Student: The target is a thioredoxin family protein from Pseudodesulfovibrio.

Target sequence: MVKNIDPGMFDLELRTQDRPMLVAFLKRNDRYRMQEQALDDVARRYSGRVRCFLFDADFLEAAMKRFMVRGTPTFLLFEQGRETGRIIGETDSDGLDELLHSVLRSEPPAA

Starting nanobody, numbered sequentially along the chain: QVQLVESGGGSVQAGGSLRLSCVASGDTFKIVAMGWFRQAPGKEREGVAALLTGGSPTYYADSVKGRFTVSLDNAKNTVYLQMNSLKPEDTALYYCAAHSSKIVFRLRPKFFKYWGQGTQVTVSA

Predicted structure:
């Protein structure tokens, strides 16, 4: 299960970790479960390599203003303490995978 | 179809400034990001700067952060690159690029579908 993250936890995670962080901004609507499931799928696939979170619904509107998110769903990618990418609009696990695969050094070093 | 036309390239001495422009035309409503890439002779094309057309944060390569500024005029579908404090290593062919998919933005060539022909920037020592 993807954990919820609030503003305080977000700032802490951003400062203290060297792995990429993917944060989803979702509103509870007819399509919420499909988007949440896609996020869960990539969270499992990238376990240990990418941290995946769902922004806490109670803080969603303020967070959207903070990060210049104009609509939901939106997925933000952070590396080294800054935003390096985003997906705007509905996606699936393949779309999320395409984004996440591209920010890793393709593969962990084999040798 | 989207067409991109760059302008504003040229020759300048180190420490100088240039401003690049790129006008998008055609199906511009599909464009969700615009940005700049560059390629020096014998090197891979690399991302320089980009932004989302919806008024999002800007993205910069580390090598240009603090010296270059990307901006957008949505009414004219035009992205600009203000280049200050230019260095000889900034010499390259600069390309405008646009991204039109729901998957938005990494500052990497493979995410951008549409490309201009490029405008040369030459910085002499």
């Amino acid at each position: 299960m993807v954990k919820n993250i609030d503003p305080g936890m977000f700032d802490l995670e951003l400062r203290t970790q060297d792995r990429p962080m993917l944060v989803a901004f979702l509103k509870r609507n007819d399509r919420y479960r499909m988007q949440e499931q896609a996020l869960d799928d990539v969270a499992r696939r990238y376990s240990g390599r990418v941290r995946c979170f769902l922004f806490d619904a109670d803080f969603l509107e303020a967070a959207m203003k903070r990060f210049m998110v104009r609509g939901t769903p939106t997925f933000l990618l952070f590396e080294q303490g800054r935003e390096t990418g985003r997906i705007i609009g509905e996606t699936d696990s393949d779309g999320l995978d395409e984004l996440l695969h591209s920010v890793l050094r393709s593969e962990p070093p084999a040798a | 179809q989207v067409q991109l036309v760059e302008s504003g390239g040229g020759s300048v001495q180190a420490g100088g400034s240039l401003r690049l422009s790129c006008v998008a035309s055609g199906d511009t409503f599909k464009i969700v990001a615009m940005g700049w890439f560059r390629q020096a002779p014998g090197k891979e094309r690399e991302g320089v700067a980009a932004l989302l057309t919806g008024g999002s944060p800007t993205y910069y390569a580390d090598s240009v952060k603090g010296r270059f500024t990307v901006s957008l005029d949505n009414a004219k579908n035009t992205v600009y690159l203000q280049m200050n404090s230019l260095k000889p290593e900034d010499t390259a062919l600069y390309y405008c690029a646009a991204h039109s998919s729901k998957i938005v933005f990494r500052l990497r060539p493979k995410f951008f579908k549409y490309w201009g022909q490029g405008t040369q920037v030459t910085v002499s020592a």

Tutor: All structures and binding changes here are computed predictions, not experimental observations.

Student: How does the CDR3 variant Arg108→Lys bind compared with the starting design?

Tutor: It is predicted to bind about as well. The replacement keeps the positive charge, but neither nanobody can be placed reliably on the target, so there are no contacts to compare. The start remains our working design.

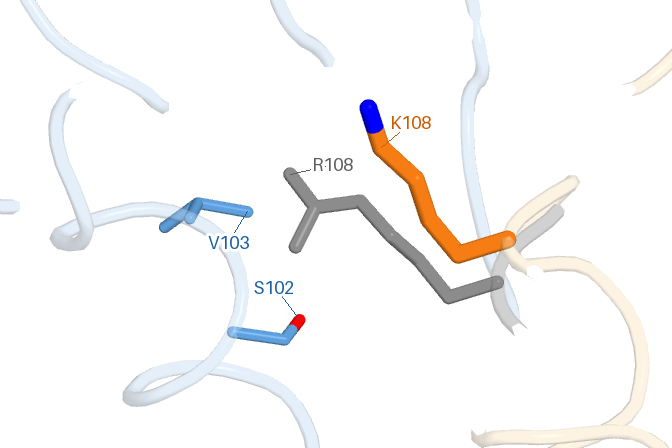
Arg108→Lys near target Ser102 and Val103, with the old side chain gray, the new one orange and target residues blue. The close-ups each come from a single predicted structure, whose polar contacts are dashed; only those that persist from model to model count as bonds in the text.

Student: Is binding impaired by Leu52→Asp in CDR2 with Ile103→Thr, Phe105→Ser and Phe111→Ile in CDR3?

Tutor: Yes, it is predicted to be impaired, so we leave these out. The set strips away hydrophobic surface, which may matter, but the binding position is still uncertain and no one replacement can be blamed.

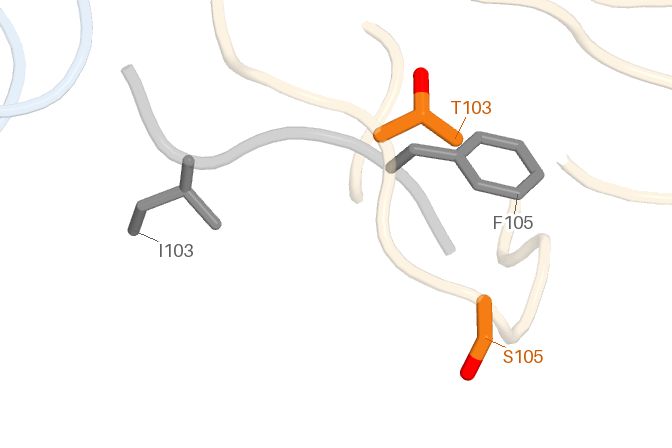
Ile103→Thr and Phe105→Ser, with the old binder laid onto the new pose and no target residue close enough to draw.

Student: Will the target be bound less tightly after Phe111→Thr?

Tutor: No, about equally tightly in the prediction, and we keep phenylalanine. With neither design convincingly docked, this says little about whether the ring could be useful.

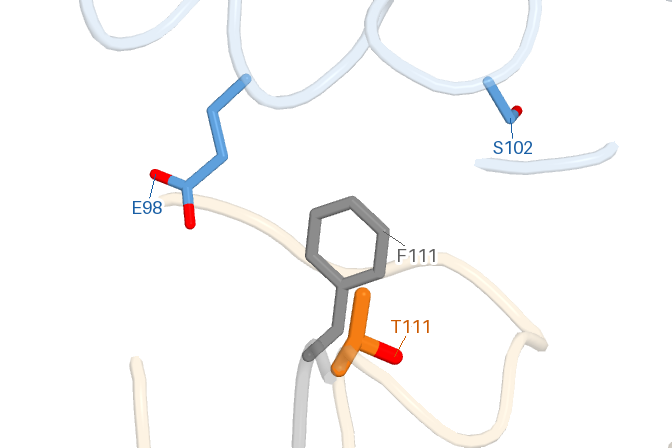
Phe111→Thr beside target Glu98 and Ser102.

Student: What does Phe105→Asn do to affinity?

Tutor: It lowers the predicted affinity, so the working design stands. A small amide may be a poor substitute for a ring here, though there are no dependable contacts to confirm that.

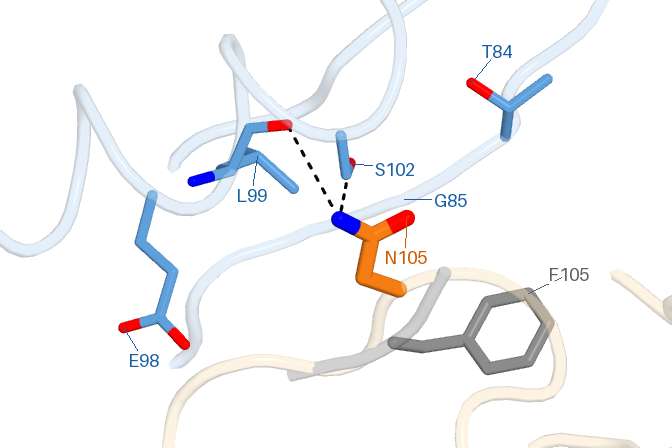
Phe105→Asn with target Thr84, Gly85, Glu98, Leu99 and Ser102.

Student: Do Leu52→Tyr, Gly54→Ala and Tyr59→Met in CDR2, together with Phe105→Leu, help or hurt?

Tutor: They hurt predicted binding and are discarded. Side-chain shapes change in two loops at once and the docking remains unresolved, so the cause is unclear.

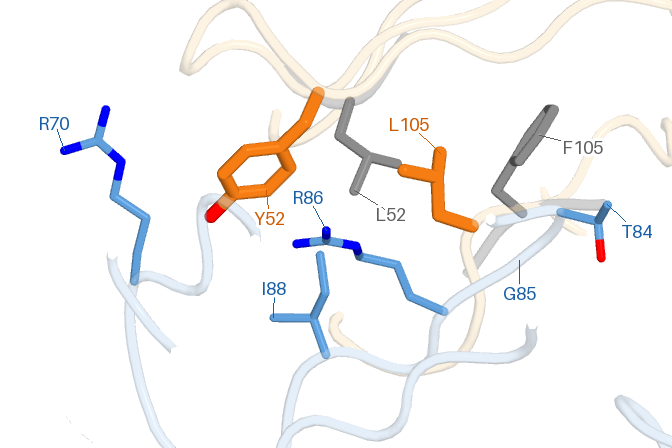
Phe105→Leu and Leu52→Tyr with target Arg70, Thr84, Arg86 and Ile88.

Student: I'm deciding whether to order Arg106→His, in CDR3. Does it bind better or worse than the working design?

Tutor: Far better, by prediction, and it becomes the working design. Where the arginine version has no settled position, this one docks along a target strand. His106 lies against target Glu83, Thr84, Gly85 and Arg86, hydrogen-bonds to Glu83, and pairs its backbone with that of Thr84. A compact, largely neutral ring plausibly fits this strand better than a long cation, which could also be repelled by target Arg86.

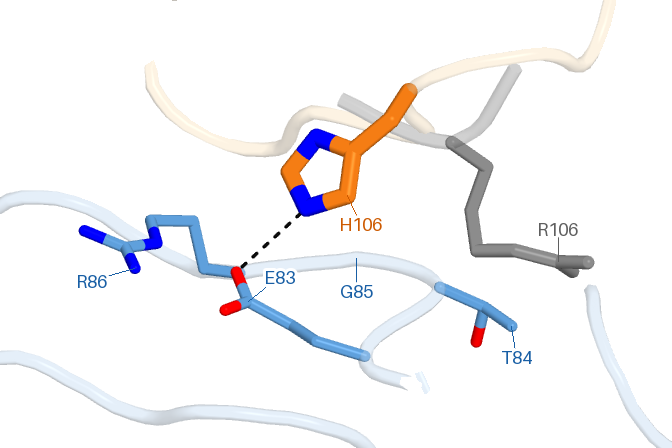
Arg106→His with target Glu83, Thr84, Gly85 and Arg86, the old binder laid onto the new pose.

Student: How does the Phe111→Leu variant compare with that new working design?

Tutor: It is predicted to bind far more weakly, so Phe111 stays. The ring rests against Ser102 in the target's helix, whereas leucine makes no lasting contact. A hydrogen bond between binder Ser56 and target Arg70, involving backbone, also disappears. The ring may help seat this pose, which could explain why threonine makes little difference in the undocked start.

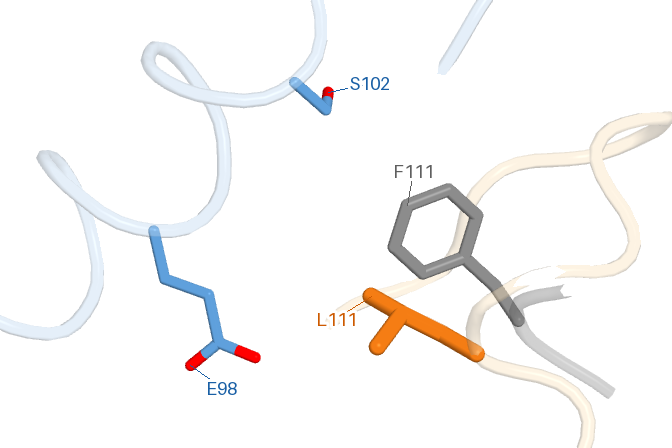
Phe111→Leu beside target Glu98 and Ser102.

Student: Is binding impaired by Arg108→Leu?

Tutor: Yes, severely in the prediction, and we keep arginine. It forms a salt bridge with target Glu79, hydrogen-bonds to the backbone of target Ser102 and leans on target Val103. Leucine's side chain can make neither polar interaction and loses steady contact altogether. The bond between binder Ser56 and target Arg70 goes too. In this design, the position seems to want a long, polar side chain.

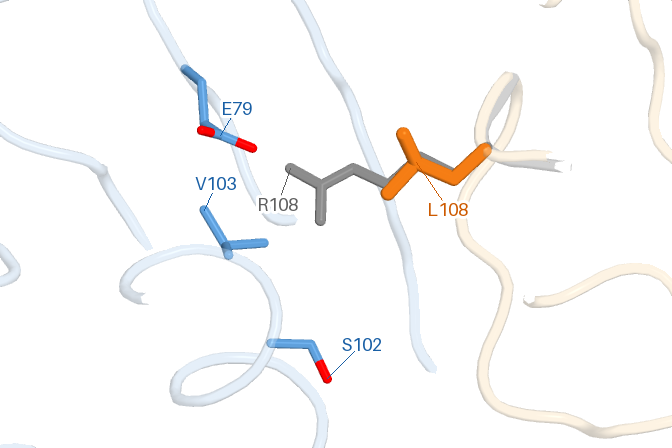
Arg108→Leu with target Glu79, Ser102 and Val103.

Student: Will the target be bound less tightly after Phe105→His?

Tutor: No, the model has it bound more tightly, and we carry His105 forward. The contacts don't explain the gain. Phenylalanine touches target Leu99, Ser102 and Val103, while histidine keeps only Leu99. Binder Lys102 loses its contact with target Ile87, binder Arg108 loses its salt bridge, and binder Lys110 comes near the like-charged target Arg105. Perhaps a polar ring suits this spot, since polarity alone, with asparagine, fares poorly in the starting design.

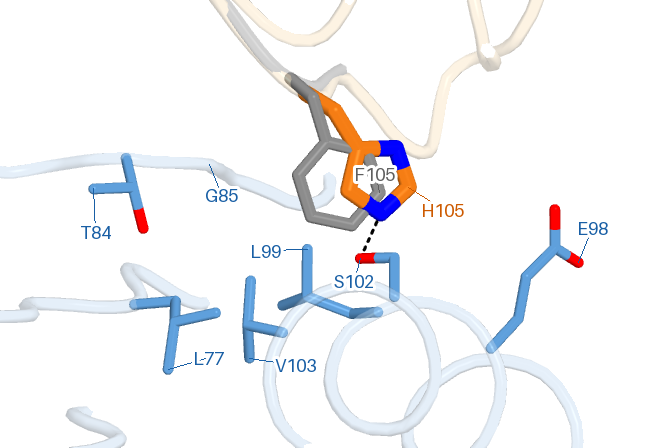
Phe105→His with target Leu77, Thr84, Glu98, Leu99, Ser102 and Val103.

Student: What do Leu52→Arg, Ile103→Val, His105→Arg and His106→Lys together do to affinity?

Tutor: They lower the computed affinity sharply, and no reliable pose survives, so we drop them. In the working design, Leu52 touches target Arg86, Ile103 nestles among target Ile87, Gly95, Glu98 and Leu99, and both histidines engage the target. Shrinking Ile103 and adding positive charges around a strand bearing Arg86 could each be costly, but their effects can't be separated.

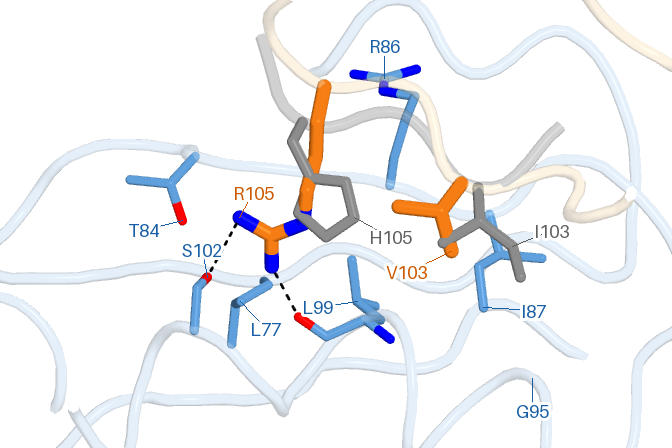
His105→Arg and Ile103→Val with target Thr84, Arg86, Ile87, Gly95 and Leu99.

Student: Does Tyr59→Asn help or hurt?

Tutor: It hurts predicted binding badly, so tyrosine stays. Tyr59 both lies against target Glu83 and hydrogen-bonds to it, while the shorter asparagine only grazes it. Binder His106 also loses touch with target Arg86. New contacts from binder Pro57 to target Arg86 and binder Lys102 to target Ile87 don't compensate. Tyrosine's reach and ring surface probably both count.

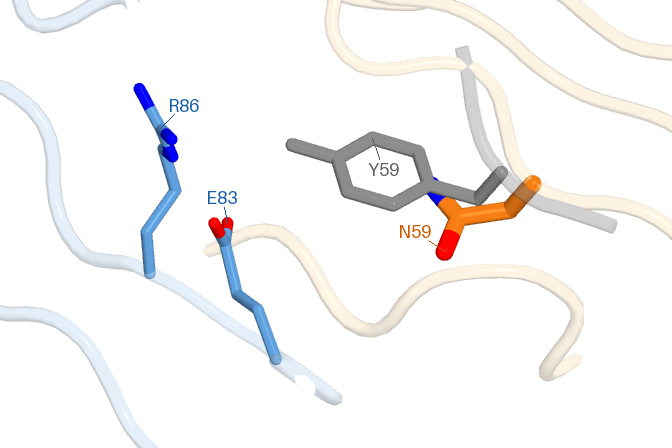
Tyr59→Asn with target Glu83 and Arg86.

Student: Suppose I order Ser56→Asp, in CDR2. Should it bind better or worse?

Tutor: Neither: predicted binding is about the same, and we don't adopt it. Serine only brushes the target's loop residues Met68 and Arg70, whereas aspartate presses against Met68 and forms a salt bridge with Arg70. The cost of pulling water away from those charges may cancel the benefit.

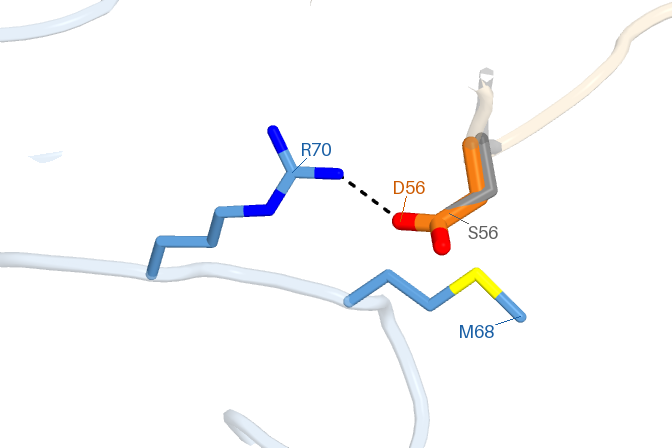
Ser56→Asp with target Met68 and Arg70.

Student: How does a variant with Ile103→Phe, His105→Ser, His106→Arg and Arg108→Gly compare with the working design?

Tutor: It is expected to bind far more weakly and has no trustworthy pose, so we set it aside. It alters the residues touching the target's strand and helix all at once, although Arg108 by now only skims target Ser102. Restoring Arg106 is a natural suspect, given the earlier comparison, but a bulky ring at 103 or the missing one at 105 could contribute.

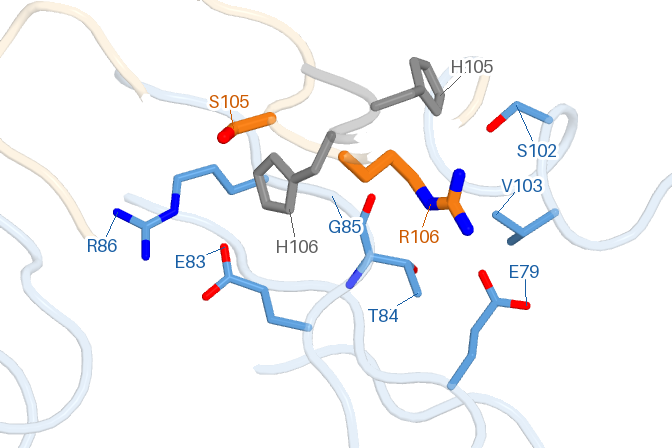
His106→Arg and His105→Ser with target Glu83, Thr84, Arg86 and Ser102, the variant laid onto the earlier design's pose.

Student: Is binding impaired by Gly54→Ser, Ser56→Pro, Tyr59→Thr and Phe111→Leu?

Tutor: Yes, greatly in the prediction, with no well-defined docking left, and none is kept. Gly54 and Ser56 sit just within reach of target Arg70, and Phe111 has no stable contact in the current working design. Tyr59's hold on target Glu83 is the clearest thing given up, but proline could also distort CDR2, and Phe111→Leu has fared poorly alone.

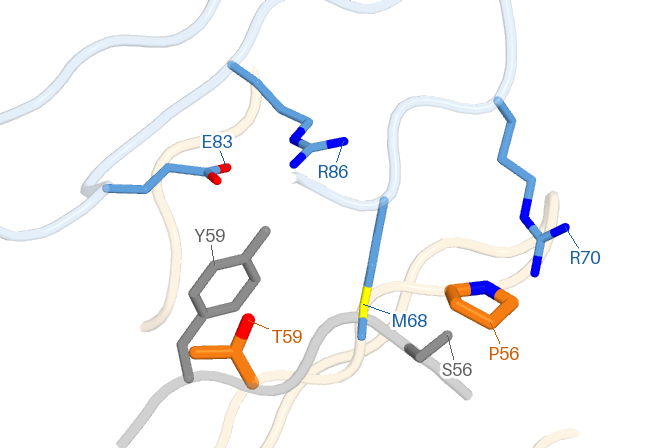
Ser56→Pro and Tyr59→Thr with target Met68, Arg70, Glu83 and Arg86.

Student: Will the target be bound less tightly after Gly55→Glu, Ser56→Gly and Pro57→Ala in CDR2?

Tutor: No, more tightly in the model, and all three enter the working design. Glu55 reaches target Arg70, where glycine has no regular contact. Gly56 just brushes target Met68, and Ala57 rests on it as proline does. Binder Tyr59 gains a hydrogen bond to target Arg86, and binder Lys102 regains contact with target Ile87. A more flexible, acidic loop may settle better by these arginines, but the credit belongs to the set.

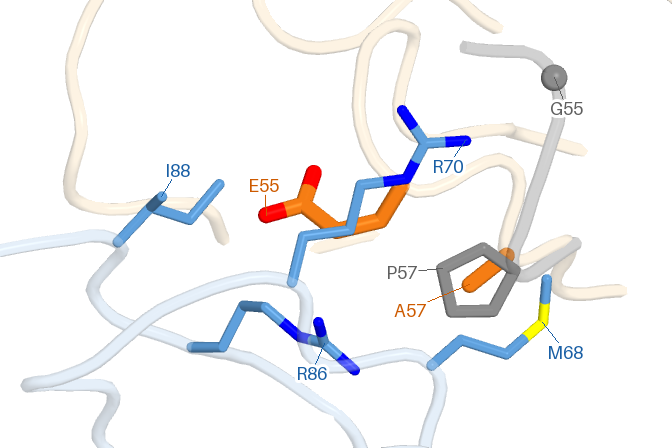
Gly55→Glu and Pro57→Ala with target Met68, Arg70, Arg86 and Ile88, the old binder laid onto the new pose.

Student: What does Thr53→Pro, also in CDR2, do to affinity?

Tutor: Nothing meaningful; predicted affinity holds steady, and threonine stays. Neither residue holds a contact with the target. Binder Glu55 does gain contact and a salt bridge with target Arg86, perhaps through a shift in the loop, but again an extra ion pair brings no clear benefit.

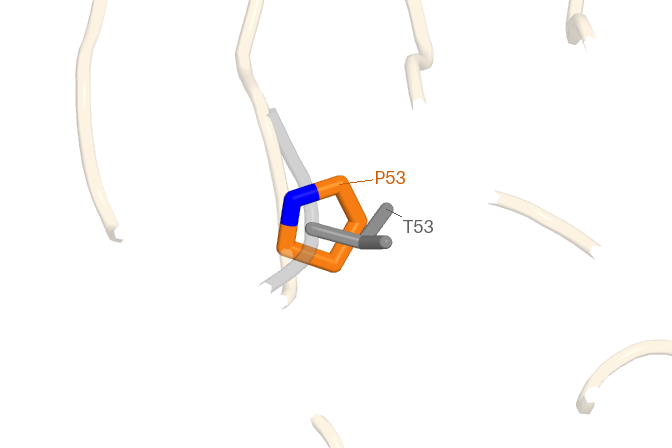
Thr53→Pro, with no target residue close enough to draw.

Student: Does Arg108→Glu help or hurt?

Tutor: Neither, according to the prediction, so we retain arginine. Here it rests against target Ser102, while glutamate makes only glancing contact with target Arg105. The Glu79 salt bridge is already gone, which may be why reversing the charge is tolerated now, although leucine is costly in the earlier design.

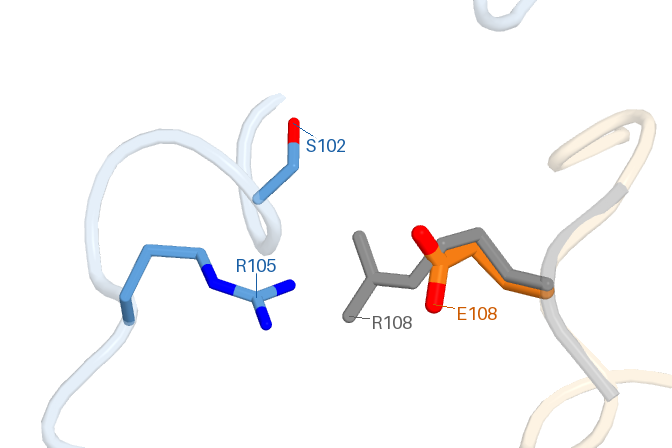
Arg108→Glu with target Ser102 and Arg105.

Student: I'm considering ordering Lys30→Ser in CDR1, Gly54→Arg in CDR2, and Lys102→Asn and Phe112→Tyr in CDR3. Better or worse?

Tutor: Better; predicted binding improves, and we keep all four. Binder positions 30 and 112 have no persistent target contact before or after, and Arg54 preserves glycine's backbone hydrogen bond to target Arg70. Asn102 keeps lysine's backbone pairing with target Ile88, and exchanges contact with target Ile87 and a hydrogen bond to the target's Glu90 backbone for another bond to the Ile88 backbone. That may secure the strand pairing, but no variant tests it alone.

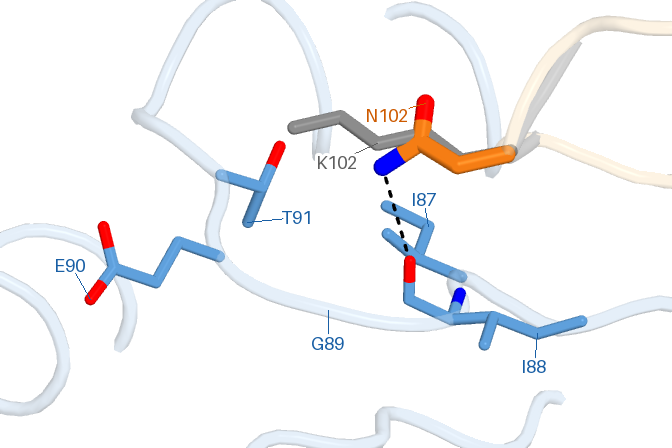
Lys102→Asn with target Ile87, Ile88, Gly89, Glu90 and Thr91.

Student: Which design is best overall?

Tutor: That one, with a confidently modelled interface and far better predicted binding than the start. It carries Lys30→Ser, Gly54→Arg, Gly55→Glu, Ser56→Gly, Pro57→Ala, Lys102→Asn, Phe105→His, Arg106→His and Phe112→Tyr.

Final sequence: QVQLVESGGGSVQAGGSLRLSCVASGDTFSIVAMGWFRQAPGKEREGVAALLTREGATYYADSVKGRFTVSLDNAKNTVYLQMNSLKPEDTALYYCAAHSSNIVHHLRPKFYKYWGQGTQVTVSA

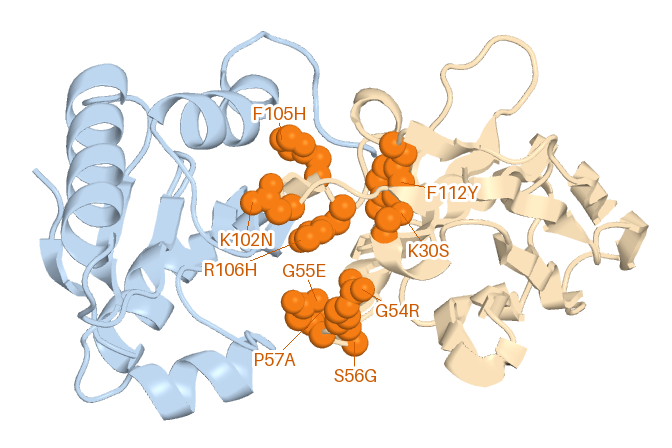
The final complex, with the target pale blue, the binder pale orange and side chains that differ from the start as orange spheres.

Student: So what does this target want from a binder?

Tutor: The predictions favor a CDR3 that runs along the target's strand, with binder Asn102, Val104 and His106 pairing backbones with target Ile88, Arg86 and Thr84. At 106 they favor histidine, which also bonds to target Glu83.

Toward the helix, binder Ile103 supplies a branched hydrophobic side chain between target Ile87 and Leu99, though it is never varied alone. Position 105 favors a polar ring: in the final model, His105 hydrogen-bonds to target Ser102 and the backbones of Glu98 and Leu99. Binder Phe111 and Arg108 also meet target Ser102, favoring an aromatic residue and a long polar one, respectively.

In CDR2, the predictions favor tyrosine at 59, bonding to target Glu83 and Arg86. Binder Leu52 rests against target Arg86, Arg54 and Glu55 meet target Arg70, and Ala57 meets target Met68. The framework's Asp62 adds a salt bridge to target Arg82.

The predictions argue against arginine at 106, asparagine at 59 or 105, leucine at 108 or 111, and replacing several core contacts at once. They favor a close fit along the strand and helix over extra salt bridges from CDR2.